Substitutions in an antibody Fv modelled against a DUF1844 domain-containing protein

The starting design is an antibody Fv that sits on a largely helical surface of a DUF1844 domain-containing protein from Actinomycetota. All structures and binding effects described here are computed, and none has been measured.

Target sequence: MSDESDDFSEPPTDDDFAELDRELQEARARVAEAPVETVITNHAVGLYELAAIHLSASPPDLEAAALAIDAFACLIEGLAGRLGEESSTLEAALANIRMAFVQVKQMTAGEAQAE

Starting design: VH: EVQLVQSGPELKKPGASVKVSCKASGYFIIDLYINWVRQAPGQGLEWMGWIDVGTGETTYADDFKGRFVFSLDTSVSTAYLQISSLKAEDTAVYYCERGPYDSNWGQGTLVTVSS VL: DIQVTQSPSSLSASVGDRVTITCITSTDVGLNLNWYQQKPGKVPKLLISGAIILEPGVPSRFSGSGSGTDFTLTISSLQPEDVATYYCLQDYNDTATFGQGTKVEIK

In silico complex, binder last:
Amino acid sequence: MSDESDDFSEPPTDDDFAELDRELQEARARVAEAPVETVITNHAVGLYELAAIHLSASPPDLEAAALAIDAFACLIEGLAGRLGEESSTLEAALANIRMAFVQVKQMTAGEAQAE
Amino acid sequence: EVQLVQSGPELKKPGASVKVSCKASGYFIIDLYINWVRQAPGQGLEWMGWIDVGTGETTYADDFKGRFVFSLDTSVSTAYLQISSLKAEDTAVYYCERGPYDSNWGQGTLVTVSS
Amino acid sequence: DIQVTQSPSSLSASVGDRVTITCITSTDVGLNLNWYQQKPGKVPKLLISGAIILEPGVPSRFSGSGSGTDFTLTISSLQPEDVATYYCLQDYNDTATFGQGTKVEIK
């Protein structure tokens, strides 16, 4: 049952640690090269996607979706356009996800009444 | 932005095997899962299944249970699709894609199976 | 697996026309239906998730509606750059299914 499918056939070596360190340094370099606005925009899109996941769940999780939308809004509104070219896209996305939240809330309220 | 870079085109004979790779590059992202999608020449999209990046758990669509195997090597941020006992009808472009809420698709890998 | 029937398989319309594409699923999938656009020679692009949620950067002329088994993608005013094949994808539970696609052309 729980035979060994554990993947510890041998301990890490000095070469394994050197490889991990090199991978970390390369990852840090990639982040440092990206415009900071782009990196922050990707995090904001992650919050948008989190809200969408909870809104589309069966049943929808309105409490979790609302928290994700509020986090997204705090980021967008707190930055007040400082994300440059992406600001208008993210502001439109915030409006869209808020509208989607209202639509989903109305759908779940209608279902409750039908019971 | 995160990029998914797939291995190059493959020309195979019936009965052979092929392994398509899909490497995630860019700054850090917490991936939920990797989808595999097939598109035969001139045809529509077919969802093959997904692999959970965190757990390695796999799910396959009914038509892809058997000869199709998804796997991961997290040390190099790479997902794989292996197809065994290749048939002519396996000729297609194979895409990897990160989640339904993200436009990050690999560029596709053409696998051609001919005698 | 859940079956998805997409219609029409193709359509031709003029710039400015309202275009509707429908998907019907074999079982109730709630809001778990997505819409993709694939332009000729390009990889697919997600337009709408959760049946109604427009992806960031997608033009507002695109909208999605429906829940349960009947879903619609609407392009309120067709533009030349909207020439593409459109697919719905149900992703209820742990499996997914594409519709067969709708090829949209300008006449």

Numbering is sequential along each chain and follows no antibody scheme. Binder residues are marked VH or VL, and unmarked residues belong to the target.

VL CDR-L2 covers a mostly nonpolar patch around Y48, A52, L55, I97 and A100, while VL CDR-L1 meets S56, S58, V104 and M107. VH CDR-H1 reaches R30, V39 and N42, and VH Y101 in CDR-H3 rests on E49 and I53. The acidic VH D102 and VL E55 both lie near the like charge of E49. This design is the first lead, and each mutant is made from and compared with the current lead.

(1) VH F28->W alters a residue with no stable target contact, and VL I53->V shortens one that lies against Y48, A52, L55 and I97. The predicted effect is strongly negative. The mutant cannot be placed reliably on the target. Valine may underfill the nonpolar patch, although the tryptophan could also be responsible.

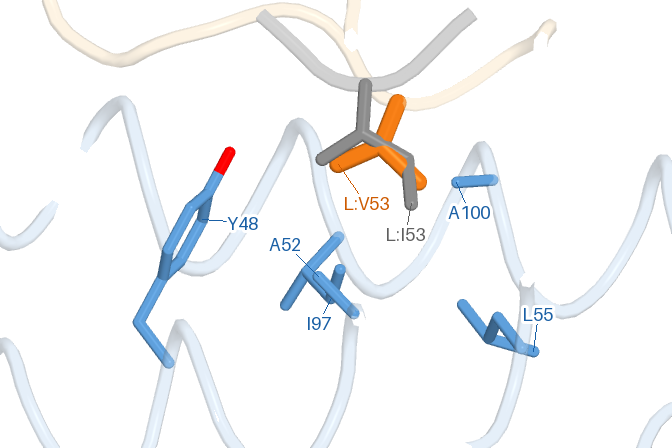
VL I53->V is shown with the old side chain in gray, the new one in orange, and target Y48, A52, L55, I97 and A100 in blue. Here and below, any dashes link polar atoms that lie close in one sampled model; the description keeps to bonds found in a majority of the models.

(2) VH G26->S replaces a glycine whose backbone hydrogen-bonds to R30, while VL I53->F puts a ring on the patch around Y48 and L55. Computed binding goes down sharply, and no dependable binding mode emerges. Together with mutant 1, this suggests that the patch suits the size of isoleucine, though neither substitution there is tested alone.

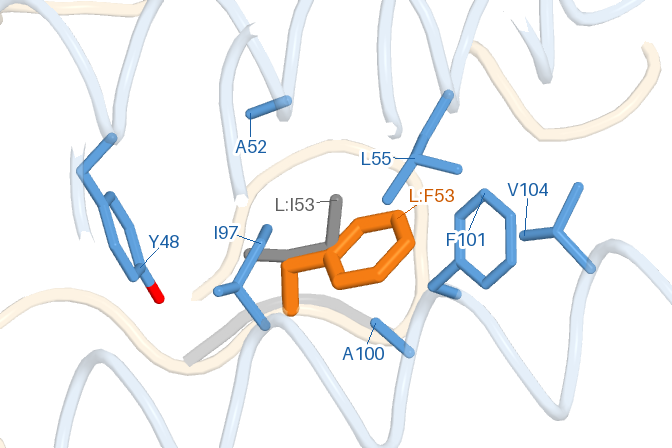
VL I53->F is overlaid on the earlier design's pose near target Y48, A52, L55, I97 and F101.

(3) VL I52->K and VL L54->K bring two positive charges into CDR-L2. The isoleucine contacts A100 and Q103, and the leucine backbone hydrogen-bonds to Y48. The pair is predicted to be very harmful. The Fv's position becomes uncertain, plausibly because lysine is costly to shield from water beside a nonpolar surface.

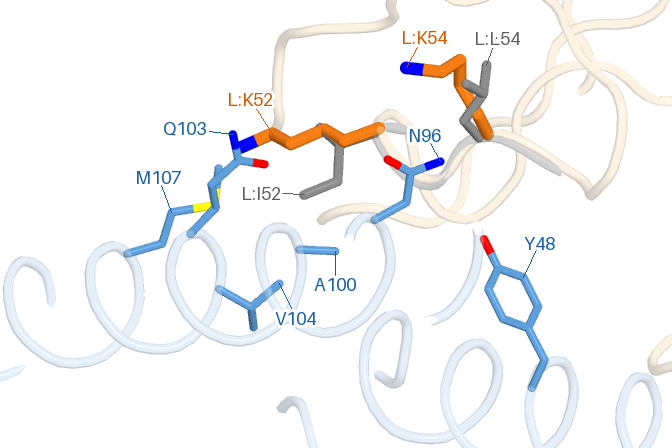
VL I52->K and VL L54->K are overlaid on the earlier design's pose near target Y48, N96, A100 and Q103.

(4) VH G26->E changes the glycine bonded to R30, and VL L31->F enlarges a side chain touching S56, V104 and M107. Predicted binding is reduced. With no reliable complex to inspect, crowding by the ring and loss of glycine's backbone freedom both remain possible causes.

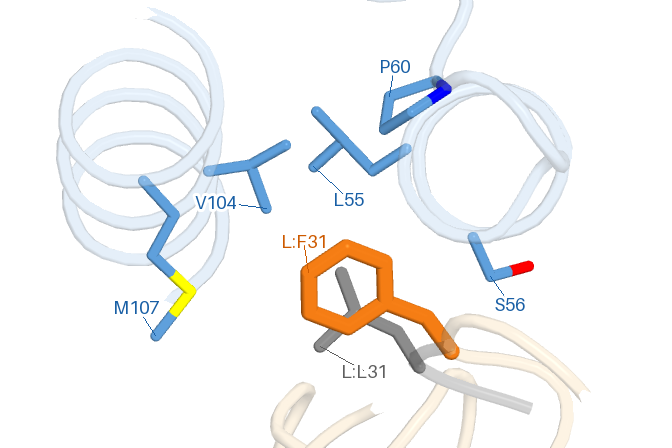
VL L31->F appears with target L55, S56, P60, V104 and M107.

(5) VL N32->D replaces an amide that hydrogen-bonds to S58 and the S56 backbone, and VL I52->R replaces the contact with A100 and Q103. Together they are predicted to diminish binding greatly. The model settles on no clear arrangement. Aspartate lacks asparagine's hydrogen-bond donor and arginine brings charge to a packing position, so either may contribute.

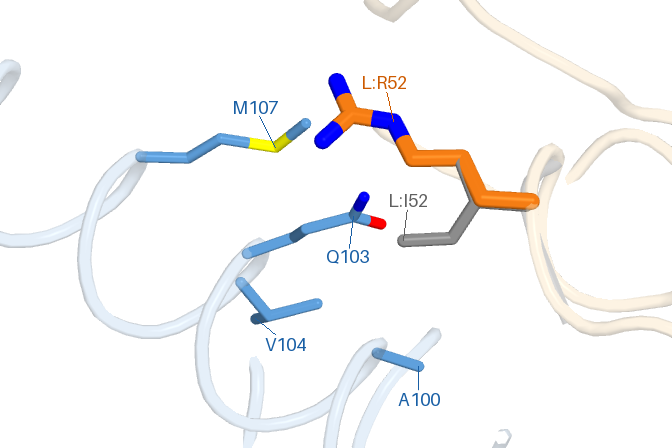
VL I52->R is overlaid on the earlier design's pose beside target A100, Q103, V104 and M107.

(6) VH I30->L changes a residue without a lasting target contact, and VL N32->Q lengthens the amide bonded to S56 and S58. Computed binding goes up substantially, and both substitutions enter the current lead. VH L30 still has no regular partner, and VL Q32 only grazes S56, A57 and S58. These contacts do not explain the gain.

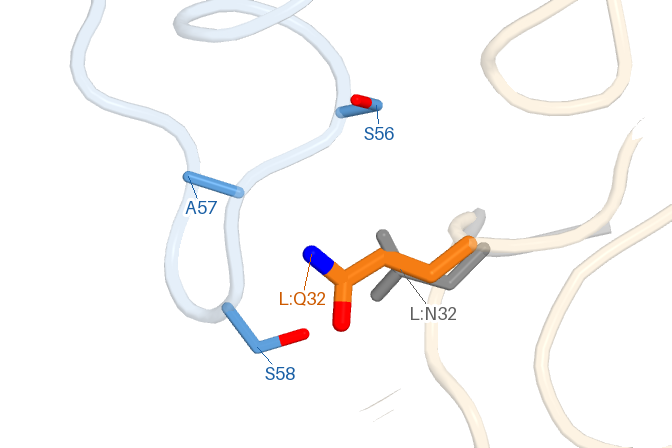
VL N32->Q appears with target S56, A57 and S58.

(7) VL L31->D puts an acid where leucine now meets S56 and V104, and VL S49->T adds a methyl group to a framework residue that brushes A52. Predicted binding is severely reduced. No trustworthy placement results. A carboxylate is probably a poor partner for V104, but the threonine's share is unknown.

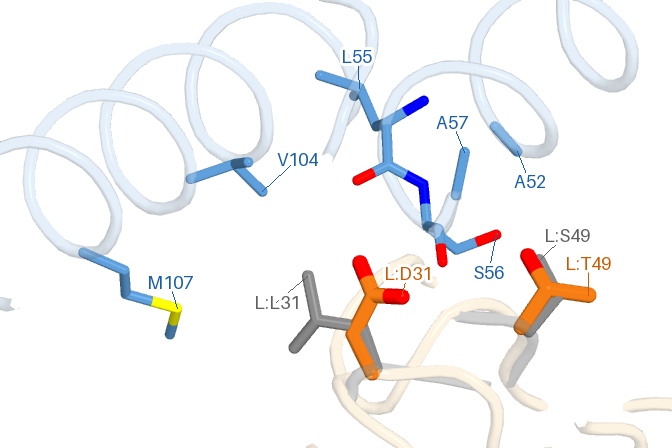
VL L31->D and VL S49->T are overlaid on the earlier design's pose near target A52, S56, V104 and M107.

(8) VL L31->I reshapes the side chain on S56 and V104, while VL P56->Y replaces a proline resting on Y48 and A93. The predicted effect is negative and large. VL I31 retains only S56, whereas VL Y56 spreads over V45, Y48, T89, L90 and A93 and hydrogen-bonds to E86. The Fv shifts, separating VH Y27 from V31, VH P100 from I53 and VH Y101 from L50. These losses appear to outweigh the tyrosine's local gains.

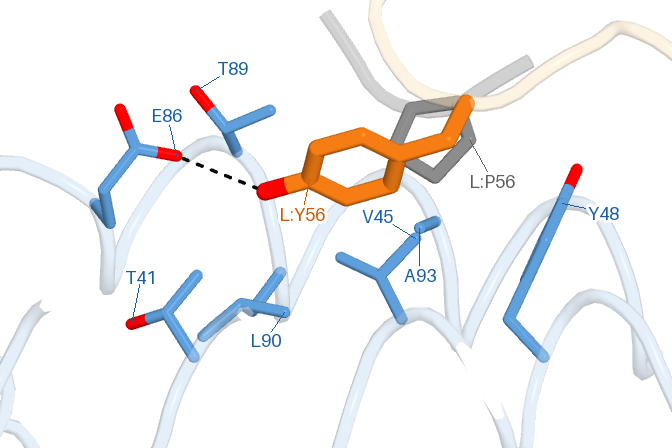
VL P56->Y appears with target V45, Y48, E86, T89, L90 and A93.

(9) VL Q32->T shortens the residue skimming S56, A57 and S58, and VL E55->H removes an acid near E49. Computed binding goes down. VL H55 forms a hydrogen bond to E49, but VL T32 keeps only a faint contact with S56. The shorter reach may cost more than the new bond returns, though the two effects are not separated.

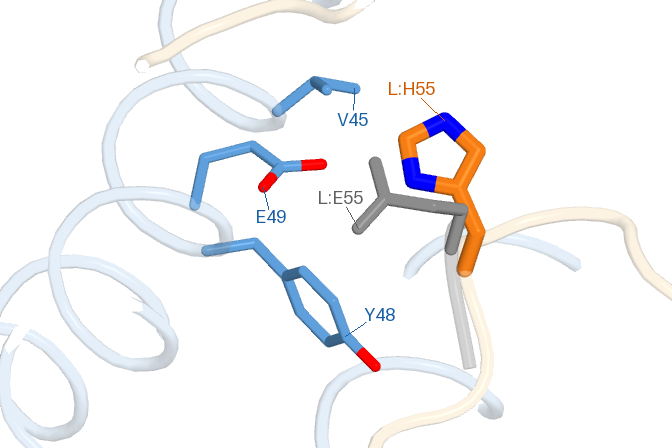
VL E55->H appears with target V45, Y48 and E49.

(10) VL L31->V trims the leucine on S56 and V104, and VL P56->V replaces the proline on Y48 and A93. This mutant is predicted to be highly harmful to binding. VL V56 keeps the proline's partners, but VL V31 loses V104, as isoleucine does in mutant 8. Leucine's reach probably matters, and so may proline's constraint on the backbone.

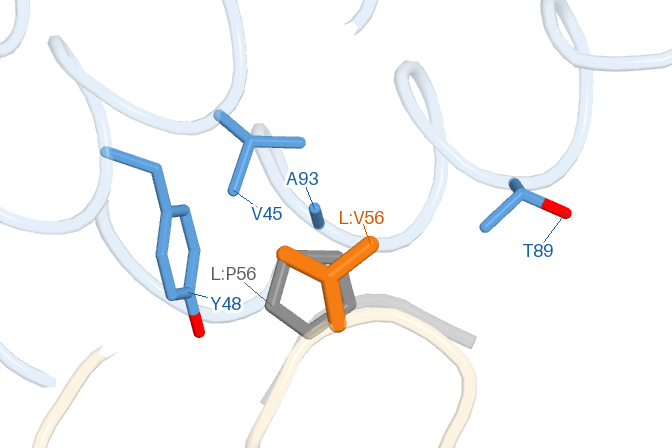
VL P56->V appears with target V45, Y48, T89 and A93.

(11) VH Y27->L removes a ring that lies on V31 in the current lead, and VL I52->R changes the residue against A100 and Q103. Computed binding drops steeply, leaving the complex poorly defined. Every mutant with a positive charge in place of VL I52 behaves this way, which suggests a nonpolar preference, although each carries a second substitution.

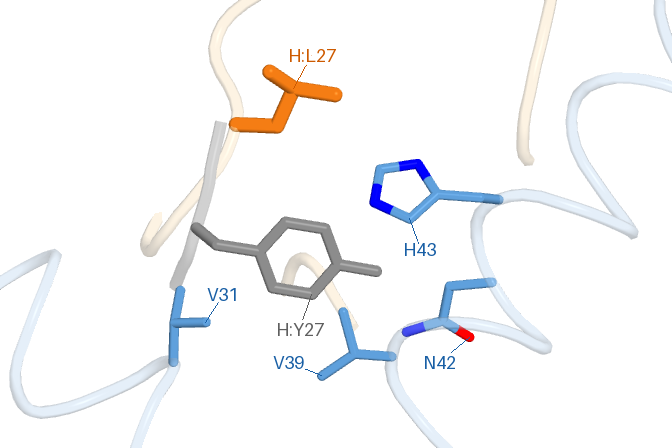
VH Y27->L is overlaid on the earlier design's pose near target V31, V39, N42 and H43.

(12) VH D102->T neutralizes an acid in light contact with E49, and VL S49->M extends the serine at the edge of A52. The combination is predicted to boost binding and is carried into the current lead. VL M49 lies against A52 and I53, VL Y92 gains contact with S58, and VH T102 still only brushes E49. Better nonpolar filling and less negative charge near E49 are both plausible contributors.

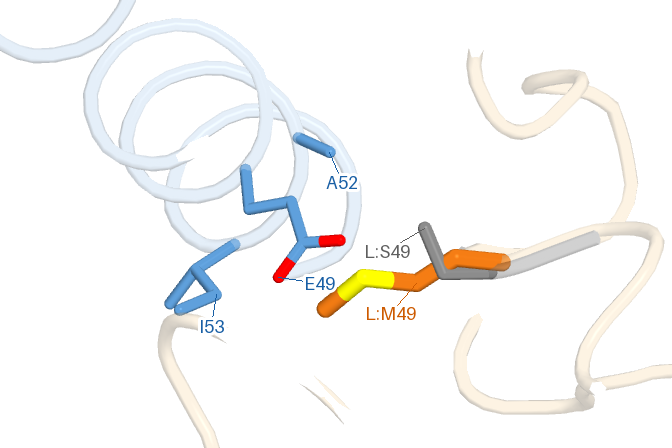
VL S49->M appears with target E49, A52 and I53.

(13) VH Y101->H shrinks a ring now touching L50 and I53, and VL P56->R replaces the proline on Y48 and A93. The predicted effect is negative. VH H101 keeps only I53, VL R56 meets V45 instead, and the Fv moves. VH R98 gains a salt bridge to E49, VH I29 reaches H43 and VH L30 reaches L50. However, VH F28 leaves V39, VL M49 leaves target I53, and VL I53 leaves Y48. The new interactions apparently do not repay the disturbed packing.

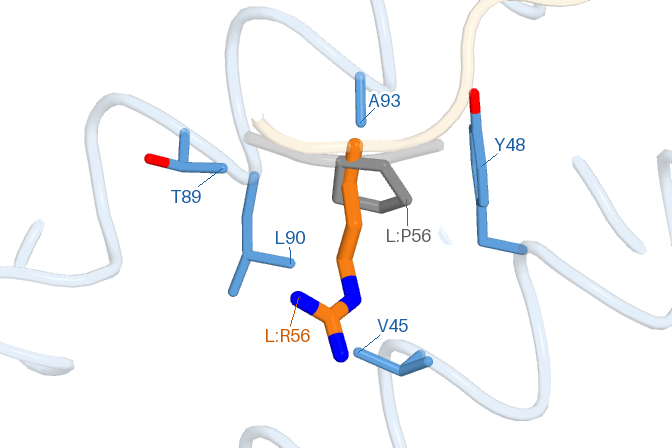
VL P56->R appears with target V45, Y48, T89, L90 and A93.

(14) VH G26->V alters a glycine that no longer holds a target contact, and VL M49->V shortens the side chain on A52 and I53. Predicted binding is reduced. VH V26 finds no stable partner, VL V49 scarcely reaches A52, and VH F28 loses V39. The result is consistent with a need for methionine's length, although valine may also strain CDR-H1.

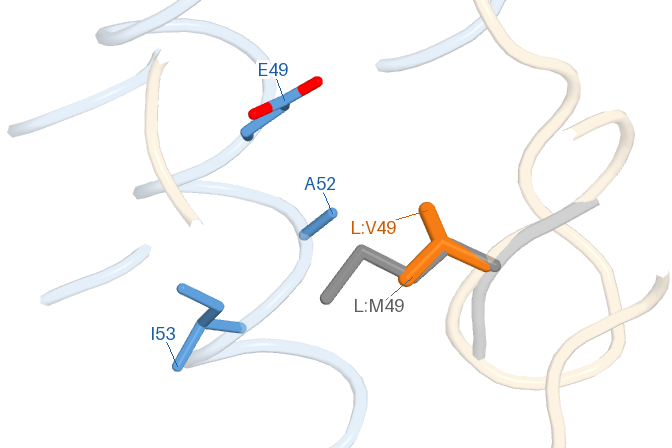
VL M49->V appears with target E49, A52 and I53.

(15) VH G99->Q adds a side chain at a CDR-H3 position with no persistent target contact, and VL E55->Y replaces the acid beside E49. The pair is predicted to be helpful, and both are kept. VL Y55 lies against V45 and E49 and hydrogen-bonds to E49, while VH Q99 has no steady partner. VH Y27 and VH I29 gain H43, VL M49 trades target I53 for Y48, and VH F28 loses V39. Tyrosine probably relieves repulsion while adding packing that histidine lacks in mutant 9, but an indirect role for the glutamine is not excluded.

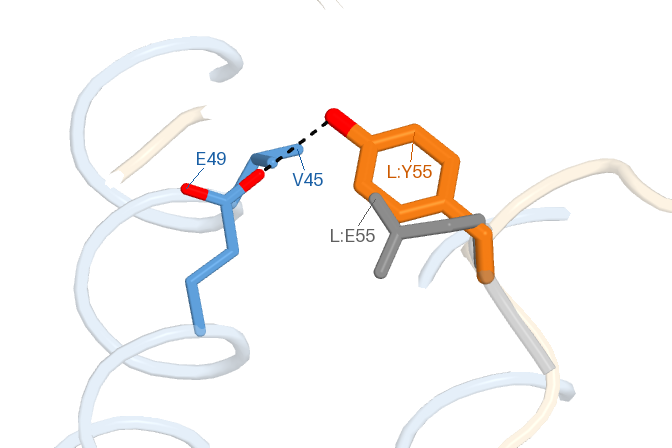
VL E55->Y appears with target V45 and E49.

Mutant 15 is the best design overall. It carries VH I30->L, VH G99->Q, VH D102->T, VL N32->Q, VL S49->M and VL E55->Y. Its interface is modelled with confidence, and predicted binding is greatly improved over the start.

Final design: VH: EVQLVQSGPELKKPGASVKVSCKASGYFILDLYINWVRQAPGQGLEWMGWIDVGTGETTYADDFKGRFVFSLDTSVSTAYLQISSLKAEDTAVYYCERQPYTSNWGQGTLVTVSS VL: DIQVTQSPSSLSASVGDRVTITCITSTDVGLQLNWYQQKPGKVPKLLIMGAIILYPGVPSRFSGSGSGTDFTLTISSLQPEDVATYYCLQDYNDTATFGQGTKVEIK

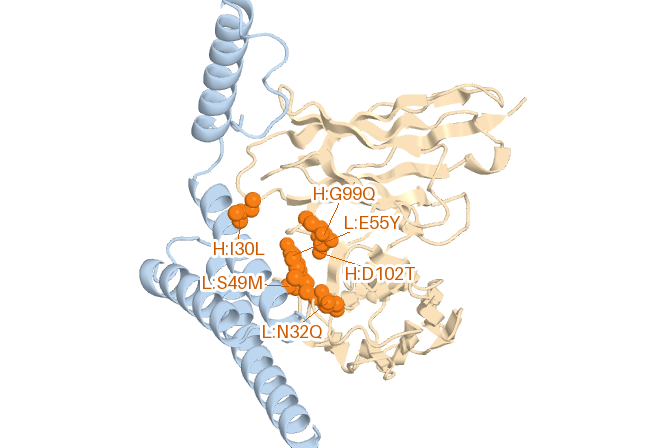
The final complex is shown with the target in pale blue, the binder in pale orange and the side chains that differ from the start as orange spheres.

For this target, the predictions favor closely fitted nonpolar side chains on the helices. VL I53 covers Y48, A52, L55, I97 and A100, flanked by VL I52 on A100 and Q103, VL P56 on Y48 and A93, and the backbone hydrogen bond from VL L54 to Y48. VL L31 supplies the reach to V104 and M107, and the long VL M49 extends from the framework to Y48 and A52. VH Y27 and VH I29 on H43, and VH P100 on target I53, add further packing.

Around E49, the predictions favor neutral residues over acids, with the aromatic VL Y55 and VH Y101 against it and VH T102 nearby. At S58 they favor the long amide of VL Q32, which forms a hydrogen bond there in the final complex. They disfavor charge in place of VL L31 or VL I52, reshaping VL L31 or VL I53, replacing VL P56, and new contacts that come with a displaced Fv. Because all substitutions are made in pairs, each preference at a single position remains an inference.